Q: The target is an HMA domain-containing protein from Desulfovibrionaceae.

Target sequence: MKTIEVGGMHCGNCANSVTKTLSAVPGLSNVSVDLAKGLATFEGDAPEDVIKAAIDAIGFVPGAIK

Starting antibody Fv, numbered sequentially along each chain: VH: QVQLVQSGAEVKKPGSSVKVSCKASGGTPKGPITSWVRQAPGQGLEWMGWINPLFGNTNYAQKFQGRVIITADESSNTAYMELNSLKSEDTAVYYCAKLVFDFIEEGGTIRPEINMIWGQGTMVTVSS VL: DIVLTQTPLSLPVSLGDQASISCRSSQSLLDSNGNNRLHWYLQKPGQSPKLLIYKASTRLSGVPDRFSGSGSGTDFTLKISRVEAEDLGVYFCSQDLNRLRITFGAGTKLELK

Co-folded model of the target and the binder:
Amino acid sequence: MKTIEVGGMHCGNCANSVTKTLSAVPGLSNVSVDLAKGLATFEGDAPEDVIKAAIDAIGFVPGAIK
Amino acid sequence: QVQLVQSGAEVKKPGSSVKVSCKASGGTPKGPITSWVRQAPGQGLEWMGWINPLFGNTNYAQKFQGRVIITADESSNTAYMELNSLKSEDTAVYYCAKLVFDFIEEGGTIRPEINMIWGQGTMVTVSS
Amino acid sequence: DIVLTQTPLSLPVSLGDQASISCRSSQSLLDSNGNNRLHWYLQKPGQSPKLLIYKASTRLSGVPDRFSGSGSGTDFTLKISRVEAEDLGVYFCSQDLNRLRITFGAGTKLELK
Repeated sequence: MKTIEVGGMHCGNCANSVTKTLSAVPGLSNVSVDLAKGLATFEGDAPEDVIKAAIDAIGFVPGAIK
Repeated sequence: QVQLVQSGAEVKKPGSSVKVSCKASGGTPKGPITSWVRQAPGQGLEWMGWINPLFGNTNYAQKFQGRVIITADESSNTAYMELNSLKSEDTAVYYCAKLVFDFIEEGGTIRPEINMIWGQGTMVTVSS
Repeated sequence: DIVLTQTPLSLPVSLGDQASISCRSSQSLLDSNGNNRLHWYLQKPGQSPKLLIYKASTRLSGVPDRFSGSGSGTDFTLKISRVEAEDLGVYFCSQDLNRLRITFGAGTKLELK
């Protein structure tokens, strides 16, 4: 299980957008979003630059991946 | 191949309004944000605003606050830009654009691919 | 707003020349991920703009490798190593640092001498 910080999420529709986008990245699964903490959680693996590019492309600010 | 198809050219009188449509054709672009950019004849590009159709929020350039309304209809894959209280200086080509994210397989891994798709532009002429 | 200043505004060339276009920003375009939020577009006559370079130096798929972008912070350059006829048009730089307010440079017209 890994997490990424996602800046700019303010509502449930933001969380749905992030979930949909990350779920489409090959190698990732079980995506969920903690809106209050501004975090997305996922299983699996993909290059960090792909994960961050996916979030950036939908208008949010990708942060640290842990 | 996805394209953005805009409504046709319009001739308008000062004080009226115009509403330009932008429909995704040949598929649905993955990026949710739709931007609107205009270009007066012989001039540069001017960003007007964007919409995130998932929750309908918009962000407008300060110059257009109070005159522009950007909306989206997700059921028809169509975004709209309405500009009110038209003046002759609003004569321009109006474009919609979407940033598209994808990925490319490379050497047993993937890397991000970014693209931008633009509509063909809609000429709006404002004259008396 | 962030002001982007392009130089030159007009760049006459012969085919096969090297070309260099500058874009200077009124403030740093470096974001918290270390990316420069500066992008380059080409608009050919009668056409919509097309994105060439994303985040200062990343060439889009299908863009010839004679195009290269460089720079960081406030100073950015687009280079064309060997100008071809299809490269003629107006080049714009653009920034989306905060995604709240997007701005464009005034454009550089690449044209035949």

A: All structures and binding changes here are computed by a model, not measured experimentally.

Q: What comes of the first step, VL S32T + R37K?

A: VL S32 grazes target V61, and VL R37 forms a salt bridge with target D56. Predicted affinity decreases sharply, and the starting design remains the reference. The model cannot place the variant reliably. Lysine keeps the charge but may lack the reach or geometry of arginine, though the threonine could also be responsible.

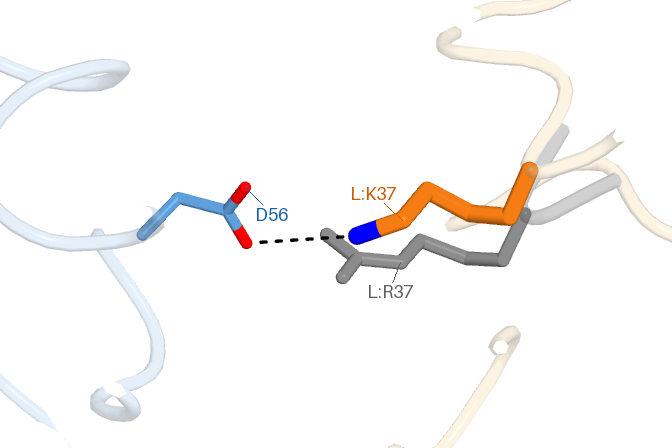
VL R37K beside target D56, with the old side chain in gray, the new one in orange and target residues in blue. Dashes in these pictures mark polar contacts in a single prediction; a bond that most other predictions lack is treated as absent in the text.

Q: What about VH N52G + L99I?

A: VH N52 in CDR-H2 lightly touches target I58, and VH L99 in CDR-H3 rests on target A57. By the model, this variant is far less likely to bind, and it is dropped. No dependable pose emerges. Glycine might loosen its loop, or isoleucine's branch might fit poorly against the target helix.

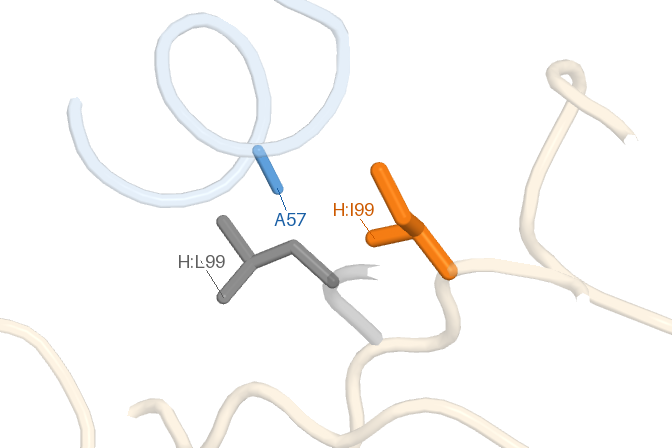
VH L99I near target A57.

Q: And VH P32V + F101P?

A: VH P32 sits against target I58, while VH F101 covers the helical residues A53, A54 and A57. Predicted affinity falls steeply, so the reference holds. The binding mode becomes uncertain. Proline removes a broad hydrophobic face and constrains the CDR-H3 backbone, a plausible cause that cannot be separated from the valine's effect.

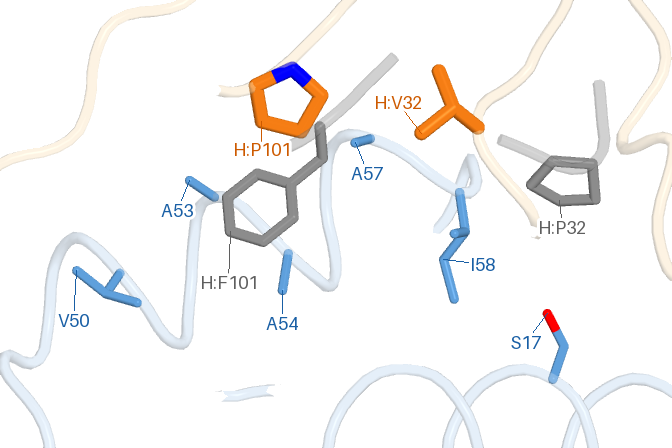
VH P32V and F101P with target A53, A54, A57 and I58 among the surrounding residues.

Q: How does VL Y54R fare?

A: This framework tyrosine hydrogen-bonds to target D56. The model makes binding much less likely, and tyrosine stays. There is no reliable structure to inspect. Arginine might seem a natural partner for aspartate, but VL R37, K55 and R99 already engage D56, so another positive charge may crowd them.

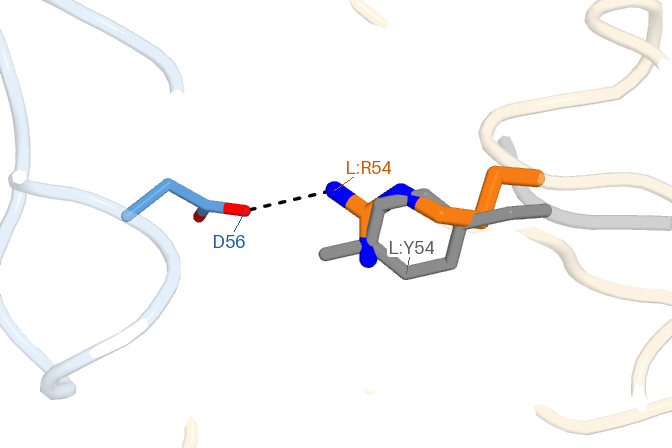
VL Y54R next to target D56.

Q: What happens with VH T109G + I110V?

A: VH T109 brushes target P47, and VH I110 lies against target P26, P47 and V50. A large decrease in predicted affinity leaves the reference unchanged. The model settles on no clear pose. Valine may fill this nonpolar patch less well, or glycine may make CDR-H3 too flexible.

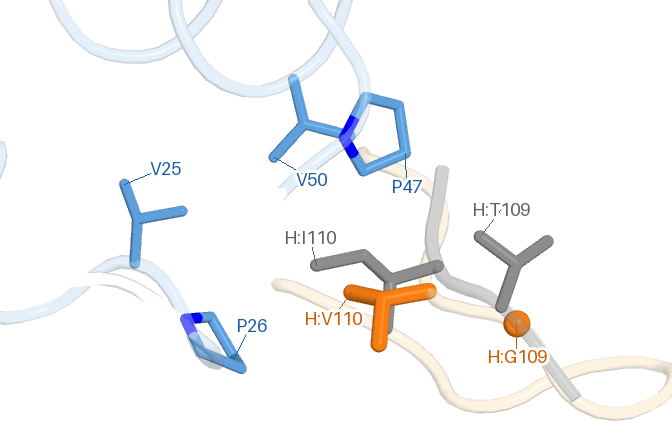
VH T109G and I110V near target V25, P26, P47 and V50.

Q: What does VH I33L do?

A: VH I33 in CDR-H1 leans on target I58. Predicted affinity decreases, and the substitution is set aside. Leucine only skims target G59, while VH I110 loses target P47 and VH P112 loses target V50. Those distant losses suggest that the differently branched side chain shifts how the antibody sits.

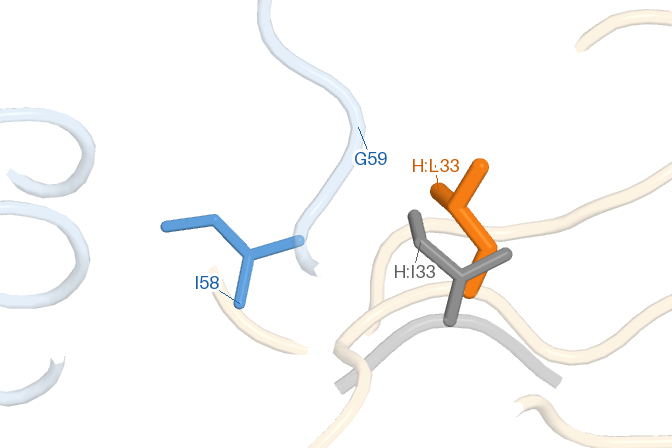
VH I33L beside target I58 and G59.

Q: And VH F101R?

A: The phenylalanine lies over target A53, A54 and A57. With arginine, the design is far less likely to bind, by the model, and the reference stands. No convincing complex forms. Alanines offer a charge no partner, so this site probably needs a hydrophobic face, which would also fit the earlier proline result.

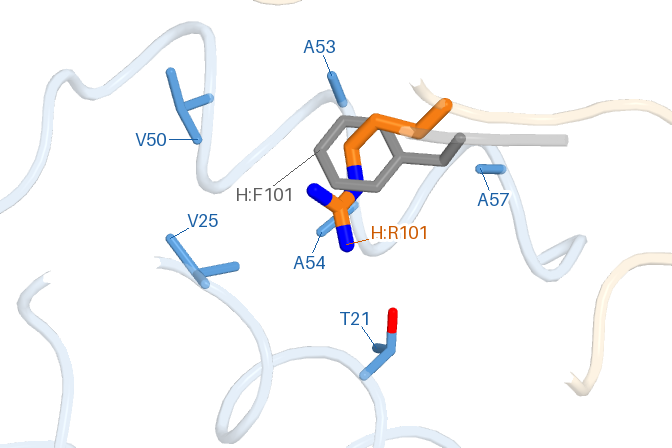
VH F101R with target T21, V25, V50, A53, A54 and A57.

Q: How about VH I33V?

A: The starting point is again isoleucine against target I58. Predicted affinity is essentially unchanged, and the reference keeps isoleucine. Valine makes no lasting target contact, so that contact seems dispensable. Valine and isoleucine both branch next to the backbone, unlike leucine, and this shape may be what matters.

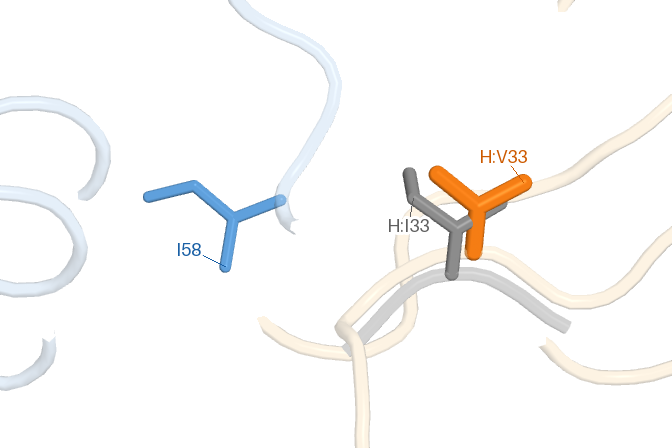
VH I33V near target I58.

Q: What follows from VH L54D + N57M?

A: VH L54 rests on target S17 and has a backbone hydrogen bond with target N13; VH N57 has no consistent contact. Predicted affinity increases, making this the new reference. The aspartate hydrogen-bonds to target S17 and forms a salt bridge with K20, while the methionine meets target F60. The bridge from VL K55 to target D56 is lost. An acid suits the polar helix face and methionine suits the aromatic ring, so either or both may contribute.

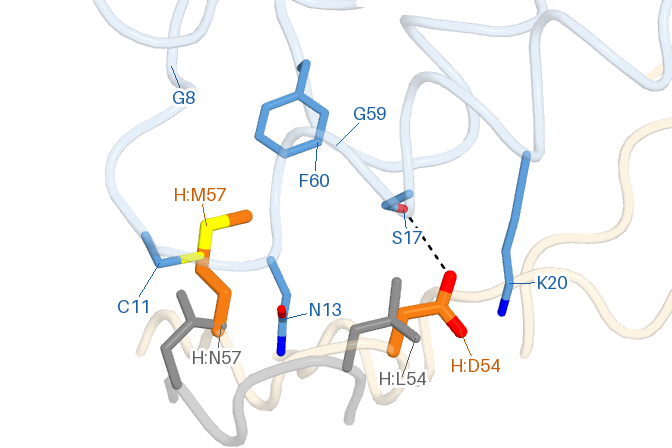
VH L54D and N57M with nearby target residues including N13, S17, K20 and F60.

Q: What about VH D54Y + L99Y?

A: VH D54 engages target S17 and K20, and VH L99 sits on target A57. The model rates binding as far less likely, so neither is kept. The pose is unresolved. Losing the salt bridge may hurt, though the starting design managed without it, and either bulky ring could obstruct the fit.

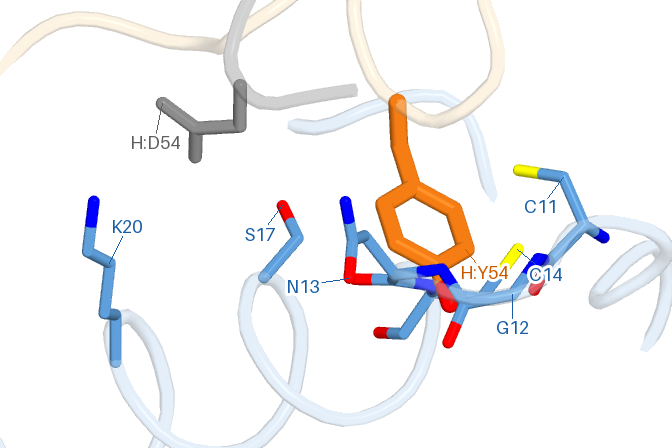
VH D54Y laid onto the earlier design's pose, near target residues including N13, S17 and K20.

Q: And VH F55A?

A: In the reference, VH F55 lies against target N13, C14, S17 and F60. Predicted affinity increases greatly, and the variant becomes the reference. Alanine only grazes those residues and C11. Its neighbor VH D54, however, gains a backbone hydrogen bond with target N16 and nestles against S17 and K20. The ring may have been keeping CDR-H2 from settling onto the helix.

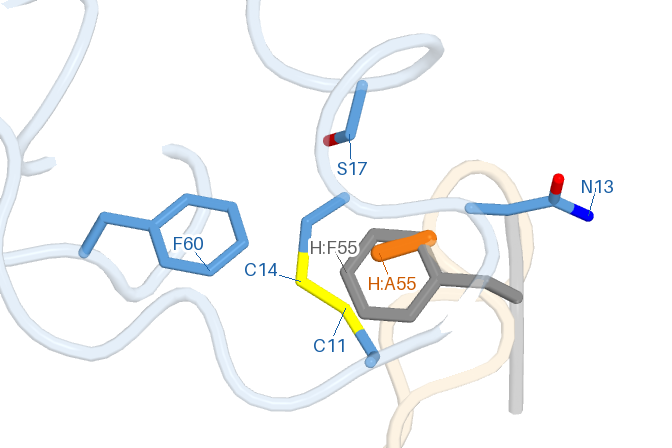
VH F55A with target C11, N13, C14, S17 and F60.

Q: How does VH L99E + VL R37Y turn out?

A: VH L99 contacts target A57, and VL R37 pairs with target D56. This design is less likely to bind, by the model, and is not carried forward. The glutamate lands near the like charge of D56, and tyrosine replaces the salt bridge with a hydrogen bond. Both plausibly make the aspartate's surroundings less favorable, though their shares are unknown.

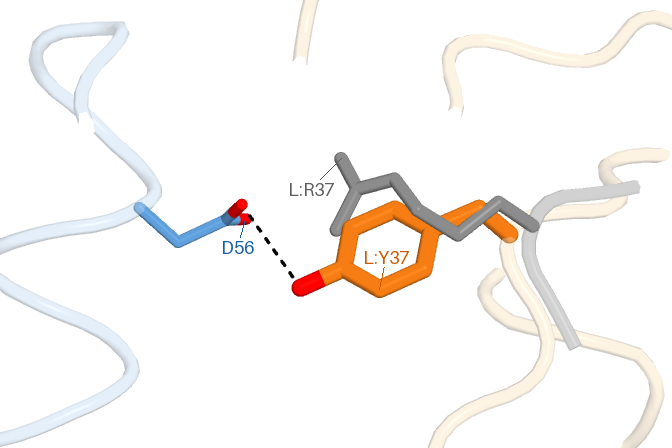
VL R37Y beside target D56.

Q: What does VH D54E change?

A: VH D54 has a backbone hydrogen bond with target N16, lies against S17 and K20, and forms a salt bridge with K20. Predicted affinity holds about level, so aspartate stays. Glutamate keeps the backbone bond and the bridge, and hydrogen-bonds to S17. The site appears to accept an acid of either length.

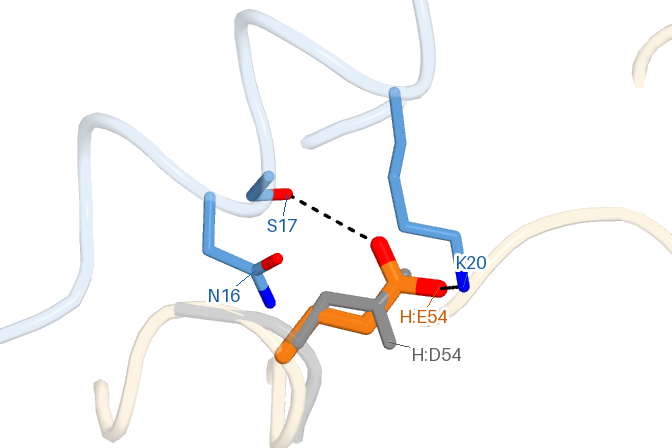
VH D54E with target N16, S17 and K20.

Q: And VH P112I + VL L60I?

A: VH P112 rests on target V50 and A53, while VL L60 makes no stable contact. The model finds binding more likely, and both substitutions enter the reference. VH I112 covers target A53 and A54, VH F101 moves from those alanines to T21 and I58, and VH K30 reaches target A24. The larger hydrophobic residue may let CDR-H3 spread across both helices. VL I60 still has no steady contact, but an indirect contribution cannot be excluded.

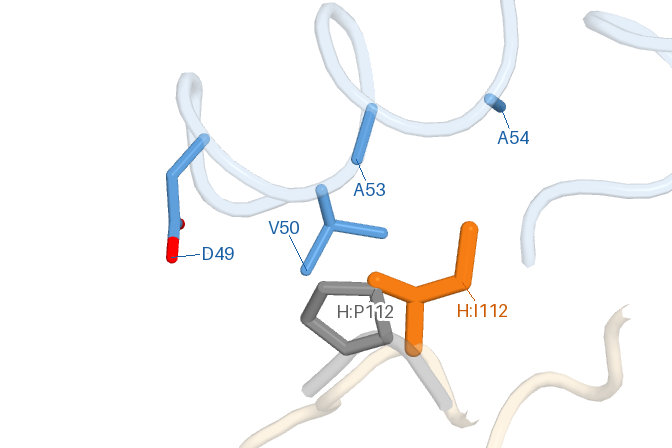
VH P112I near target D49, V50, A53 and A54.

Q: What comes of VH V100L + I104V?

A: Neither CDR-H3 residue touches the target consistently. Predicted affinity barely moves, and the reference is retained. The replacements make no steady contact either, although VH K30 loses target A24. Conservative changes seem tolerated at these positions.

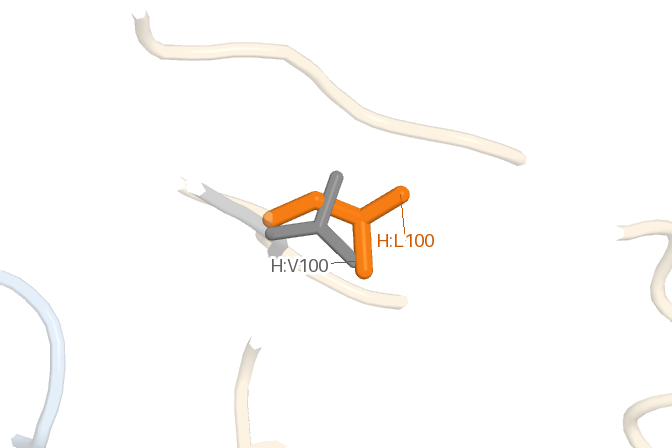
VH V100L, with no target residue close enough to be drawn.

Q: And VH I104V alone?

A: The isoleucine has no regular target partner. By the model, binding is about as likely as before, so the reference stays. Valine also has no partner, and VH F101 loses target T21 at no evident cost. Position 104 probably contributes little directly.

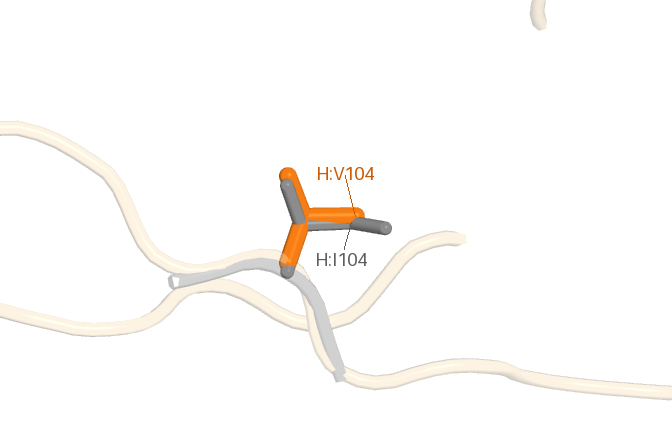
VH I104V, with no target residue near enough to show.

Q: What about VH P32A + V100L?

A: VH P32 sits on target I58, and VH V100 lacks a steady contact. There is no clear change in predicted affinity, and neither is adopted. Alanine lightly touches target A57 and I58, while leucine stays uninvolved. VH W50 gains target G59, but VH D54 loses its backbone bond with target N16 and VH M57 loses target C11. These shifts may offset each other, and proline appears replaceable here.

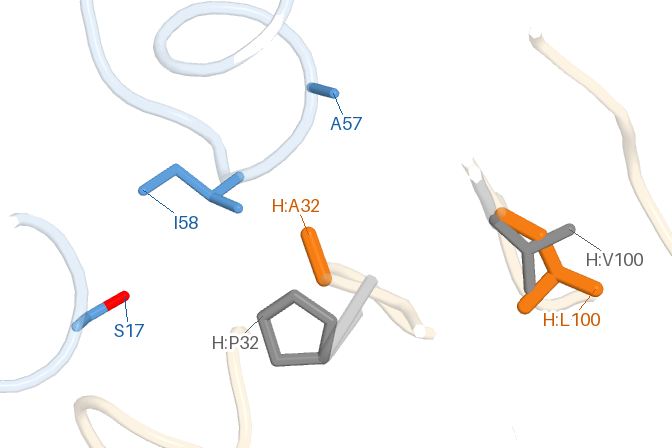
VH P32A and V100L with target S17, A57 and I58.

Q: Which design is best overall?

A: It is the one carrying VH L54D + F55A + N57M + P112I and VL L60I. Its predicted affinity is far above that of the starting design, and its interface is modelled with confidence.

Final sequence: VH: QVQLVQSGAEVKKPGSSVKVSCKASGGTPKGPITSWVRQAPGQGLEWMGWINPDAGMTNYAQKFQGRVIITADESSNTAYMELNSLKSEDTAVYYCAKLVFDFIEEGGTIRIEINMIWGQGTMVTVSS VL: DIVLTQTPLSLPVSLGDQASISCRSSQSLLDSNGNNRLHWYLQKPGQSPKLLIYKASTRISGVPDRFSGSGSGTDFTLKISRVEAEDLGVYFCSQDLNRLRITFGAGTKLELK

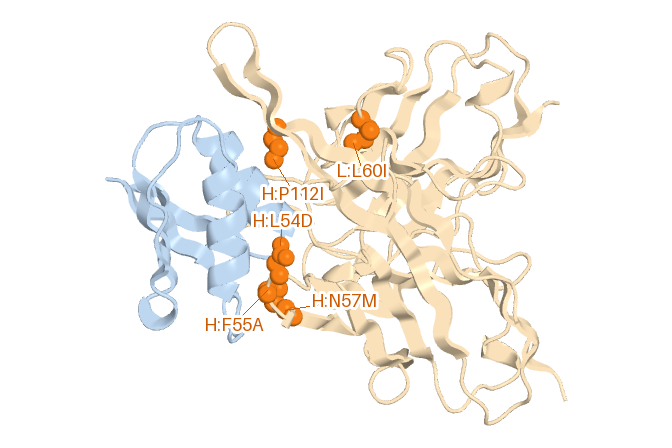
The final complex, with the target in pale blue, the binder in pale orange and side chains that differ from the start as orange spheres.

Q: What does this target want from a binder?

A: The predictions favor hydrophobic CDR-H3 side chains across the target's two helices and neighboring loops. VH L99 covers target A57, F101 meets T21, A57 and I58, and F103 and I110 lie around P26 and V50. VH I112 sits on target A53 and A54. In CDR-H1, VH 33 suits isoleucine or valine.

In CDR-H2, they favor an acid at VH 54 facing target K20 and a small residue at VH 55, the clearest gain from a single substitution. Methionine at VH 57 lies against target C11 and F60, though its benefit is seen only together with the acid.

Target D56 is the polar focus. In the final model, VL R37 and K55 form salt bridges with it and VL Y54 adds a hydrogen bond, while VL N33 hydrogen-bonds to target K52 and the backbone of P62.

The predictions argue against arginine at VH 101 or VL 54, leucine at VH 33 and phenylalanine at VH 55. Replacing VH L99, VH I110 or VL R37 also looks risky, as does a new acid near target D56, although that evidence comes only from paired substitutions.